# Nanobody design against a shikimate kinase from Actinomycetes

Target sequence: MPDARPPAPVLVLLGPAATGKSTLGALVAQRLGVPFVDLDAVADRYYPEVGWSVERLVERVGVVGRVAAEREWEPARAHATERAVAEHPGSVLALGAGHASYTDPAQLARVRAALASVPHVVLVLPSTDREHALGVLRARSLAAKGTDWRPAGHDFLAEWFDDPGTRSLAHRTLVTGTEDPAASARRLAAALG

Starting nanobody, numbered sequentially along the chain: QVQLQESGGGLVQPGGSLRLSCAASGSLSAGSLLGWYRQAPGKQREQVATITRDGRANYADSVKGRFTISRDNAKNTVYLQMNSLKPEDTAVYYCNALDIETKSGPLDSWGQGTQVTVSS

In silico complex, binder last:
Amino acid sequence: MPDARPPAPVLVLLGPAATGKSTLGALVAQRLGVPFVDLDAVADRYYPEVGWSVERLVERVGVVGRVAAEREWEPARAHATERAVAEHPGSVLALGAGHASYTDPAQLARVRAALASVPHVVLVLPSTDREHALGVLRARSLAAKGTDWRPAGHDFLAEWFDDPGTRSLAHRTLVTGTEDPAASARRLAAALG
Amino acid sequence: QVQLQESGGGLVQPGGSLRLSCAASGSLSAGSLLGWYRQAPGKQREQVATITRDGRANYADSVKGRFTISRDNAKNTVYLQMNSLKPEDTAVYYCNALDIETKSGPLDSWGQGTQVTVSS
């Protein structure tokens, strides 16, 4: 019987910031001969469909603080994920950290439903050891972006790494270790196969 | 990257005033949010006041009516005028810039902090 699932990306990558999802996703897409989409790069077109934007988020931070503002717009992040999955069949799609991590279980459920048609959902981590992984991700984030992801004492890297909701979305985990991105892409592409 | 330098902290008696300054170097987007945070010993860092580039201010309830945040865009400097100071205001005060980066979300930059001590 033909598969009746709706068209969807062939691979979705999840994980905390600085795991290398964009680099890995682009390399896997190149090997498979399919488009690569980085949701962080395109999500600004989706947030306004539900009355949100990064600019509105920054305004809300001023009023309610960073953590509360991030909770307020969880529905917008879930919406962007739904839209990206629907608009990019046949692609490799990398989600931002916040597109797979929610405190509201209704938003996690929306994303789980959107990903149901995706044949491969892969969590990317540098290590399964929590302290080593967070150390690597924090060093990378400081070097590349000047942030340790701990505004006002709240540790977003730890939140994303520890989130059981995010982990529950993944079909498998790719642990990159000290492997270069091309080697990781070869391993992942072979496993899809 | 934005670099932030605070000044103006010190020791003051209850009821007194201090003015904190924070000079920002580098580029900030039109949507940037500048602010002051504080951390007392053994407590979490808390938001005290924020101000948008167009001058819209927000304050923690504990400082409303006593503190005023202002911003001089020509000097790229944010100020915190602290009046009617209380012992509870004793903390290290940090300047913060939150700037828009669509690929990773808003990113924070922090100053090194300036000590404010209100002795009873």

All structures and binding outcomes here are computed predictions, and none comes from an experiment.

## CDR loops and the target's Val54–Gly62 stretch

Round 1 applies R56K/G105H to the starting nanobody, the first reference. Arg56 in CDR2 forms a salt bridge with target Glu59, while Gly105 in CDR3 has no lasting contact. With both mutations in place, predicted binding rises, and the variant becomes the reference. His105 packs against target Trp149, and Lys103 reaches target Ala41 and Asp44. The added ring may outweigh the lost salt bridge.

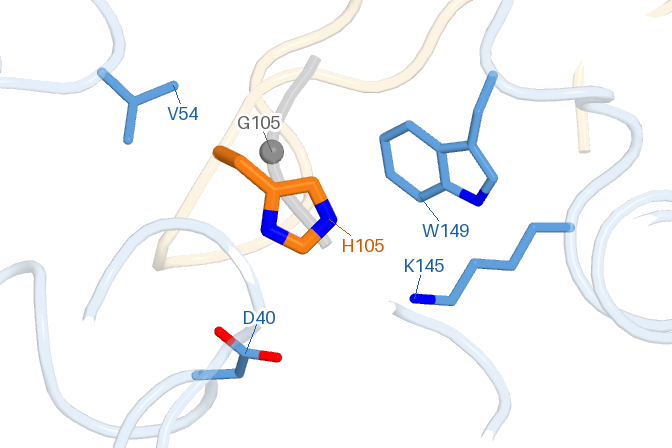
G105H near target Lys145 and Trp149, with the old side chain gray, the new one orange and target residues blue. Throughout, dashed lines are the polar contacts of just the one model drawn; the text counts only contacts that most of the models share.

Round 2 tests L33Y/I100W. Leu33 in CDR1 touches target Val58, Val61 and Gly62; Ile100 in CDR3 touches Val54, Glu55 and Val58. Given these mutations, the variant is expected to fall far short of the reference. The pose shifts, Tyr33 loses Gly62 and Trp100 keeps only Val54. Large aromatics may fit poorly against this helical surface.

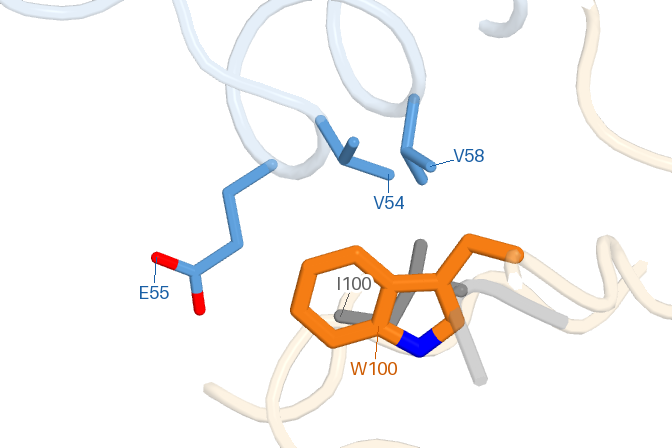
I100W beside target Val54, Glu55 and Val58.

Round 3 tries T50R/L98N/K103Q. Thr50 in CDR2 hydrogen-bonds to the target's Gly62 backbone; in CDR3, Leu98 covers target Val58 and Val61, and Lys103 meets Ala41 and Asp44. For predicted binding, the combination is strongly detrimental. No reliable pose emerges, so crowding by Arg50 and lost hydrophobic packing remain guesses.

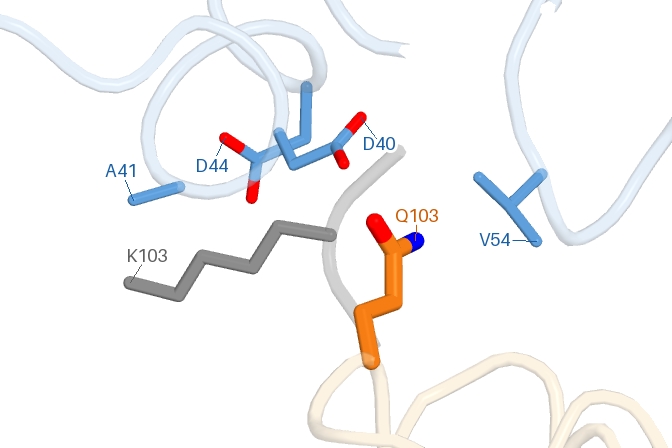
K103Q overlaid on the reference pose, near target Ala41 and Asp44.

Round 4 introduces G31N/L98E/P106A. Gly31 in CDR1 grazes target Val58, Leu98 covers the valines, and Pro106 in CDR3 rests on target Val54, Leu57 and Val58. Engineered into the reference, these mutations loosen modelled binding. In a shifted pose, Asn31 meets Val54 and Val58, Glu98 pairs with target Arg66, and Ala106 moves to Thr147 and Trp149. The salt bridge apparently cannot replace the original nonpolar packing.

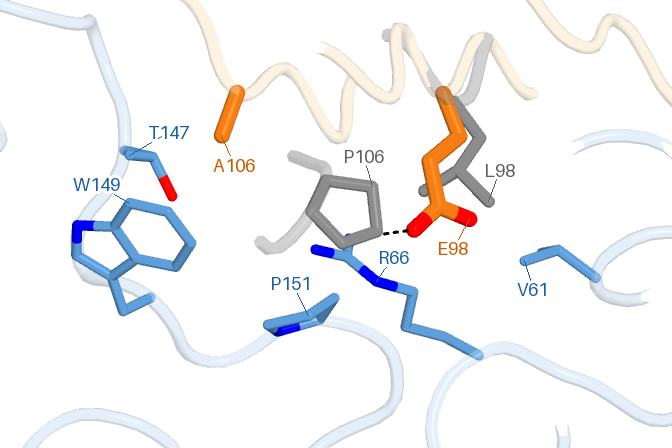
P106A/L98E near target Arg66, Thr147 and Trp149, with the earlier binder overlaid on the new pose.

## CDR2, CDR3 and the target's charged residues

Round 5 makes N58L/L107V. Asn58 in CDR2 lies against target Gly62 and Val63, and Leu107 in CDR3 against Lys145. With the pair in place, predicted binding stays about level, and the reference stands. Leu58 keeps the same neighbors and Val107 adds target Thr147, but Gln47 and Thr50 lose their hydrogen bonds to Gly62. Gains and losses may cancel.

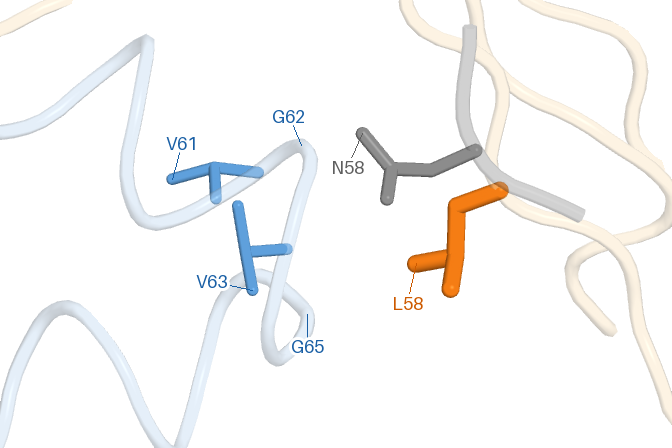
N58L beside target Gly62 and Val63.

Round 6 tests N58H/S104R/D108H. Asn58 still touches target Gly62 and Val63; in CDR3, Ser104 hydrogen-bonds to target Asp40 and Tyr47, and Asp108 pairs with Arg66. Given these mutations, the variant is expected to surpass the reference, and replaces it. His58 hydrogen-bonds to the Gly62 backbone, Arg104 forms salt bridges with target Asp44 and Glu55, and His108 bonds to Arg66 while touching Pro151. His105 also gains hydrogen bonds to target Asp40 and Lys145. A positive charge between acidic residues plausibly helps, though its share is not isolated.

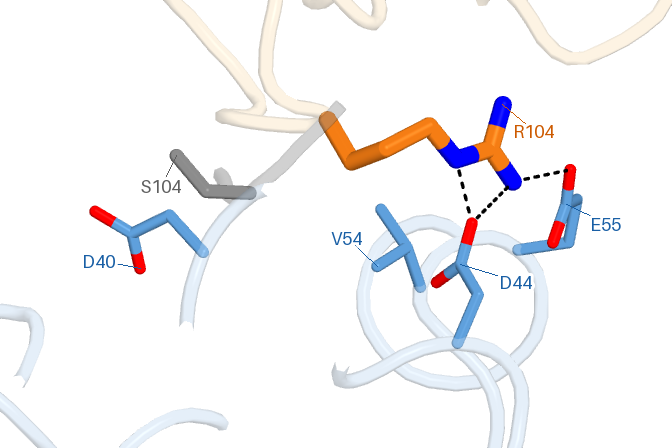
S104R near target Asp44 and Glu55, with the earlier binder overlaid on the new pose.

Round 7 tries H58P/L98P/R104I/H105P, replacing the residues that hold target Gly62, the Val58/Val61 pair, Asp44/Glu55 and Asp40/Lys145, respectively. For modelled binding, the set is highly detrimental. No dependable pose results. These side chains cannot hydrogen-bond, and the prolines may also distort the backbone.

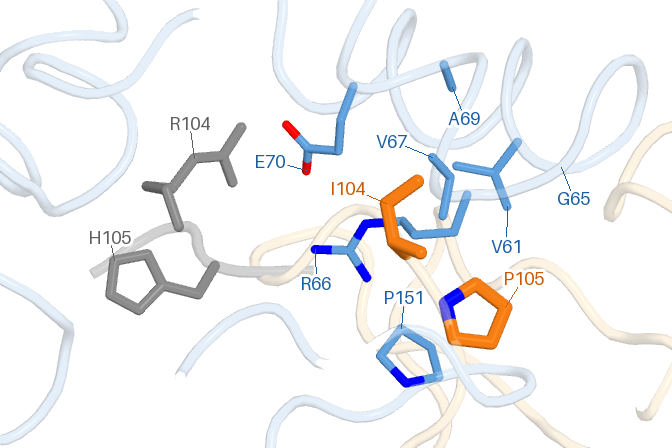
R104I/H105P overlaid on the reference pose, with target Val61, Arg66 and Glu70.

Round 8 introduces R104T/L107G. Arg104 bridges target Asp44 and Glu55, and Leu107 leans on Lys145 and Trp149. Engineered into the reference, the mutations greatly loosen predicted binding. Both new residues merely brush the target, and His105 loses its bonds to Asp40 and Lys145. The longer side chains probably brace this part of CDR3.

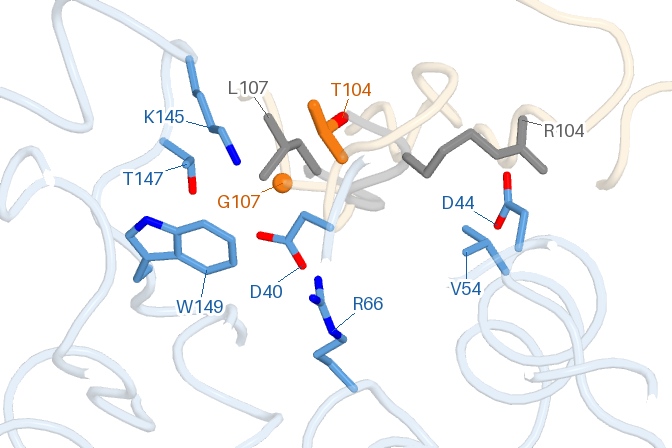
R104T/L107G near target Asp44, Lys145 and Trp149.

Round 9 makes P106D/L107N. Pro106 sits on target Val54, Leu57 and Val58, its backbone bonded to Arg66, while Leu107 covers Lys145 and Trp149. With these mutations in place, computed binding falls sharply. The pose shifts: Asp106 leaves the nonpolar patch for Arg66 and Trp149, and Asn107 only skims Lys145. Again, pairing with Arg66 seems a poor trade for packing.

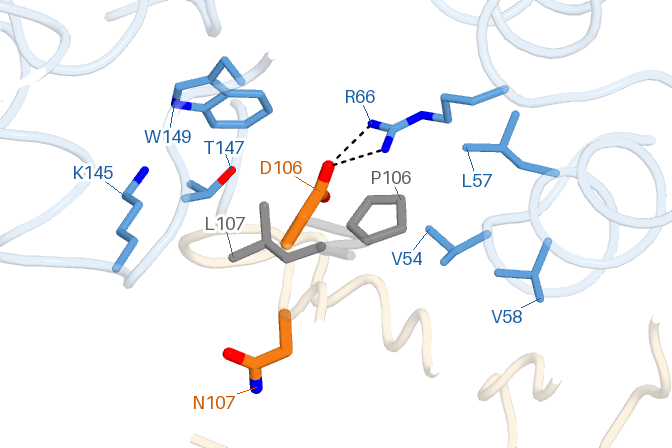
P106D/L107N among target Val54, Arg66, Lys145 and Trp149.

## Positions facing target Gly62 and Val54

Round 10 tests T50A/H58G/I100L. Thr50 and His58 both hydrogen-bond to target Gly62, and Ile100 spans Val54, Glu55 and Val58. Given the changes, the variant is expected to bind far less well than the reference. Its placement is uncertain, but removing both CDR2 hydrogen-bonding groups is a plausible cause.

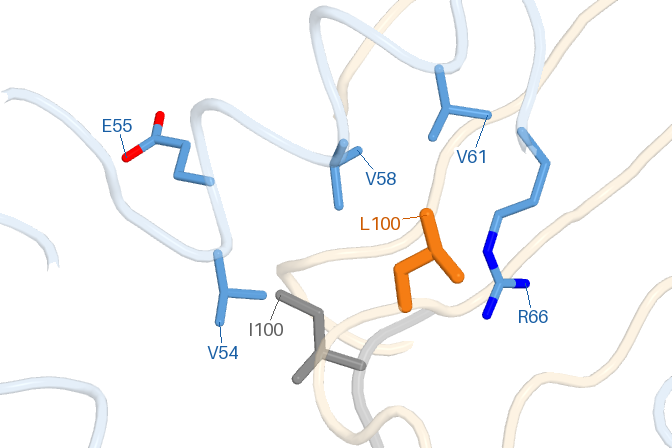
I100L near target Val54, Glu55 and Val58.

Round 11 tries T50S/I100A, trimming the residues on target Gly62 and on Val54, Glu55 and Val58. For predicted binding, the pair is detrimental. Ser50 keeps the hydrogen bond, but Ala100 no longer reaches Val58, and His58 and His105 lose some contact. The smaller side chains probably leave a looser fit.

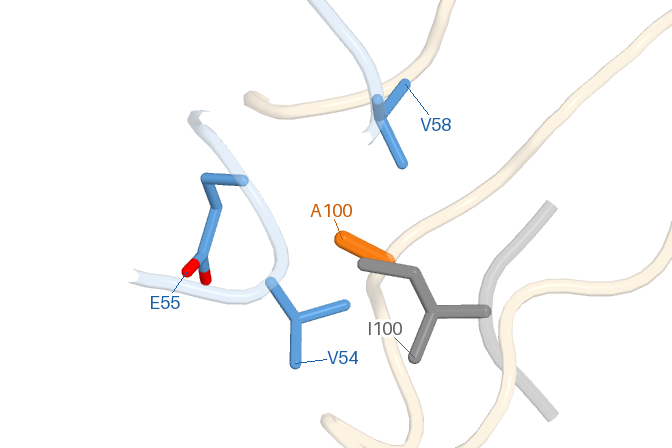
I100A beside target Val54, Glu55 and Val58.

Round 12 introduces K56R/I100P/R104L. Lys56 has no persistent partner, Ile100 lies on target Val54, Glu55 and Val58, and Arg104 pairs with Asp44 and Glu55. Engineered into the reference, the mutations markedly loosen modelled binding. Arg56 regains target Glu59 and Pro100 keeps its neighbors, but Leu104 moves to Asp40 and Ala41. Losing the charge at 104 may be costly, as may a proline's constraint at 100.

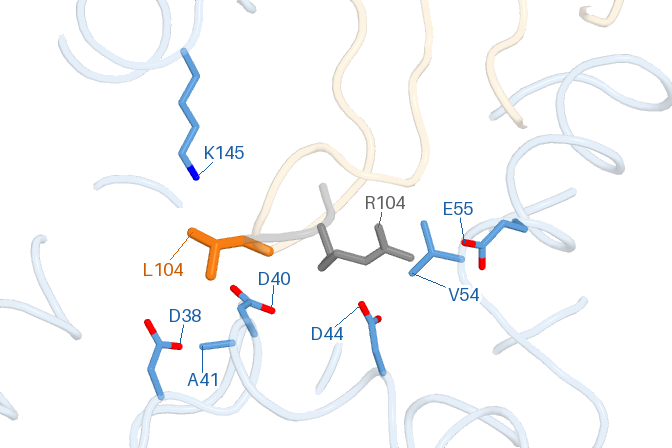
R104L near target Asp40, Ala41, Asp44 and Glu55.

## CDR3 and the target's Lys145–Trp149 region

Round 13 makes H58L/H105Q/L107D. His58 bonds to target Gly62, His105 to Asp40 and Lys145, and both His105 and Leu107 touch Trp149. With these mutations in place, predicted binding drops steeply, leaving no trustworthy pose. Leu58 was tolerated alongside Val107 in round 5, so suspicion falls more on the CDR3 changes.

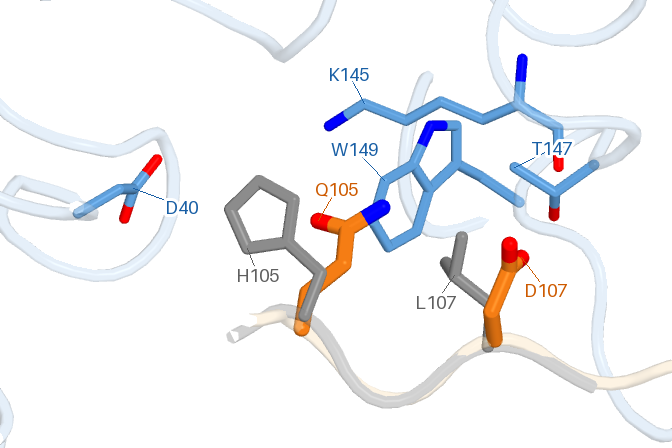
H105Q/L107D overlaid on the reference pose, near target Asp40, Lys145 and Trp149.

Round 14 tests T50Q/H58T/L98E/L107D. Thr50 and His58 hold target Gly62, Leu98 covers Val58 and Val61, and Leu107 covers Lys145 and Trp149. Given this set, the variant is expected to trail the reference badly. It docks differently, with Gln50 and Thr58 grazing target Ala152, Glu98 paired with Arg66, and Asp107 unengaged. Too many anchors probably change at once to hold the pose.

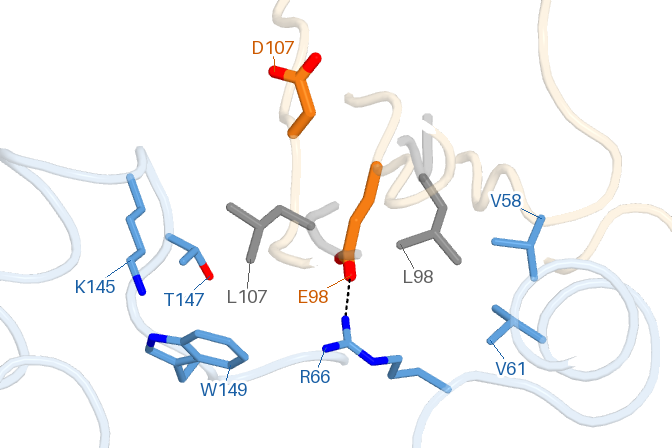
L98E/L107D among target Val58, Val61, Arg66 and Trp149.

Round 15 tries K56I/K103F/P106I/L107F. Lys56 is free, Lys103 now binds target Ser22 and Asp38, Pro106 occupies the Val54/Leu57/Val58 patch, and Leu107 touches Lys145 and Trp149. For computed binding, the combination is strongly detrimental. Ile56 stays free, both phenylalanines make only glancing contact, and Ile106 loses Val54 and the backbone bond to Arg66. Hydrophobic bulk seems no substitute for shape and polar pairing.

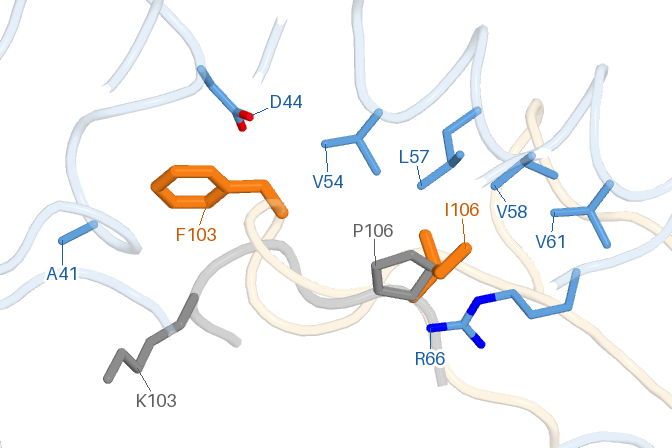
P106I/K103F near target Ala41, Leu57, Val58 and Arg66.

Round 16 introduces L98E/L107N, replacing the leucines on target Val58/Val61 and Lys145/Trp149. Engineered into the reference, the pair severely loosens predicted binding. No pose is convincing. Polar groups are likely ill suited to these largely nonpolar contacts, though neither mutation is tested alone.

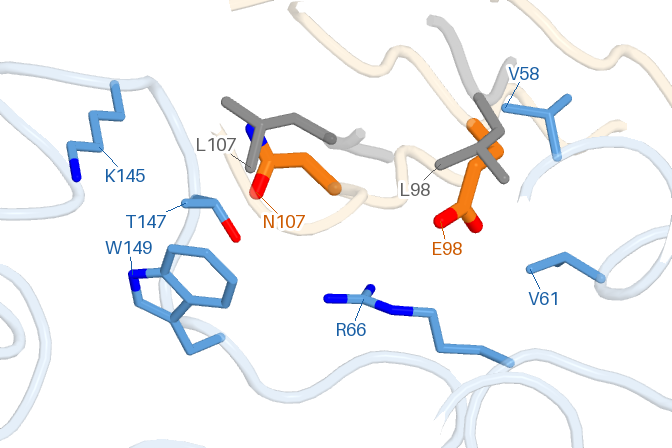
L98E/L107N near target Val58, Val61, Lys145 and Trp149.

Round 17 makes H58D/I100V/P106R/L107H. His58 holds target Gly62, Ile100 and Pro106 share Val54 and Val58, and Leu107 meets Lys145 and Trp149. With all four in place, modelled binding falls a long way. The pose is unresolved, so contacts offer no explanation, although Arg106 could be repelled by target Arg66.

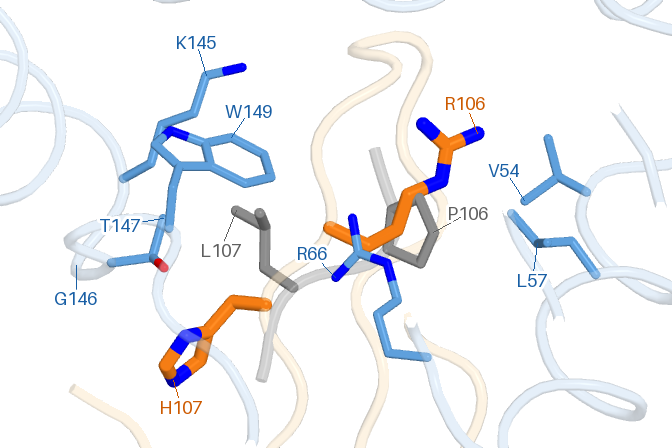
P106R/L107H near target Leu57, Arg66, Lys145 and Trp149.

## The interface rim

Round 18 tests S32K/T52S/E101D/T102P. Ser32 in CDR1, Thr52 in CDR2, and Glu101 and Thr102 in CDR3 all lack steady target contacts. Given these mutations, the variant is expected to surpass the reference, and is carried forward. Lys32 packs on target Val58 and Asp101 forms a salt bridge with Lys145, while Ser52 and Pro102 stay unengaged. The gain may come from adding contacts without displacing any, and perhaps from Pro102 stiffening the loop.

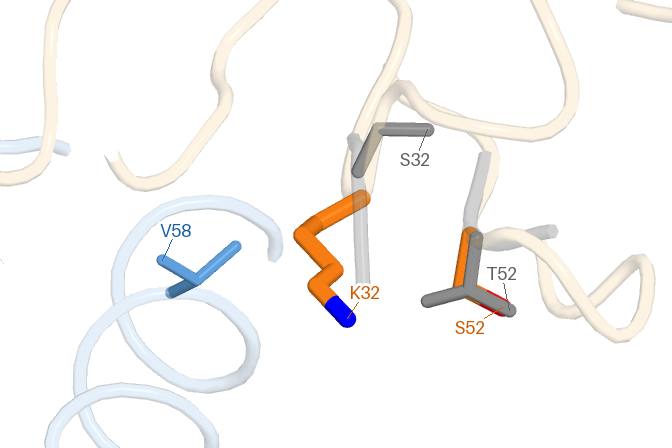
S32K/T52S with target Val58.

## What the target favors

The best design combines rounds 1, 6 and 18, and is predicted to bind far better than the start, with a confidently modelled interface.

Its sequence: QVQLQESGGGLVQPGGSLRLSCAASGSLSAGKLLGWYRQAPGKQREQVATISRDGKAHYADSVKGRFTISRDNAKNTVYLQMNSLKPEDTAVYYCNALDIDPKRHPLHSWGQGTQVTVSS

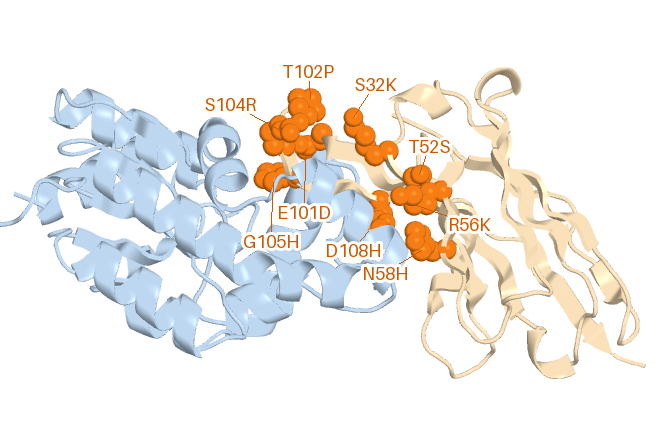
The final complex, with the target pale blue, the binder pale orange and side chains that differ from the start as orange spheres.

The predictions favor moderately sized nonpolar side chains on the target's Val54, Leu57, Val58 and Val61: binder Leu33, Leu98, Ile100 and Pro106. Binder Gln47 and Thr50 supply hydrogen bonds to the target backbone around Gly62, with His58 packed alongside.

Further along CDR3, they favor a long positive side chain at 104 for target Asp44 and Glu55, a short acid at 101 for Lys145, and an aliphatic residue at 107 against Lys145 and Trp149. Histidines at 105 and 108 combine packing with hydrogen bonds, reaching target Asp40 and Lys145, and Arg66, respectively.

They disfavor variants with large aromatics at 33 and 100, polar residues at 98 or 107, replacements for Pro106, or an uncharged residue in place of Arg104. Because mutations always come in groups, these preferences are inferences. Overall, the predictions favor keeping the nonpolar core and adding matched contacts around it.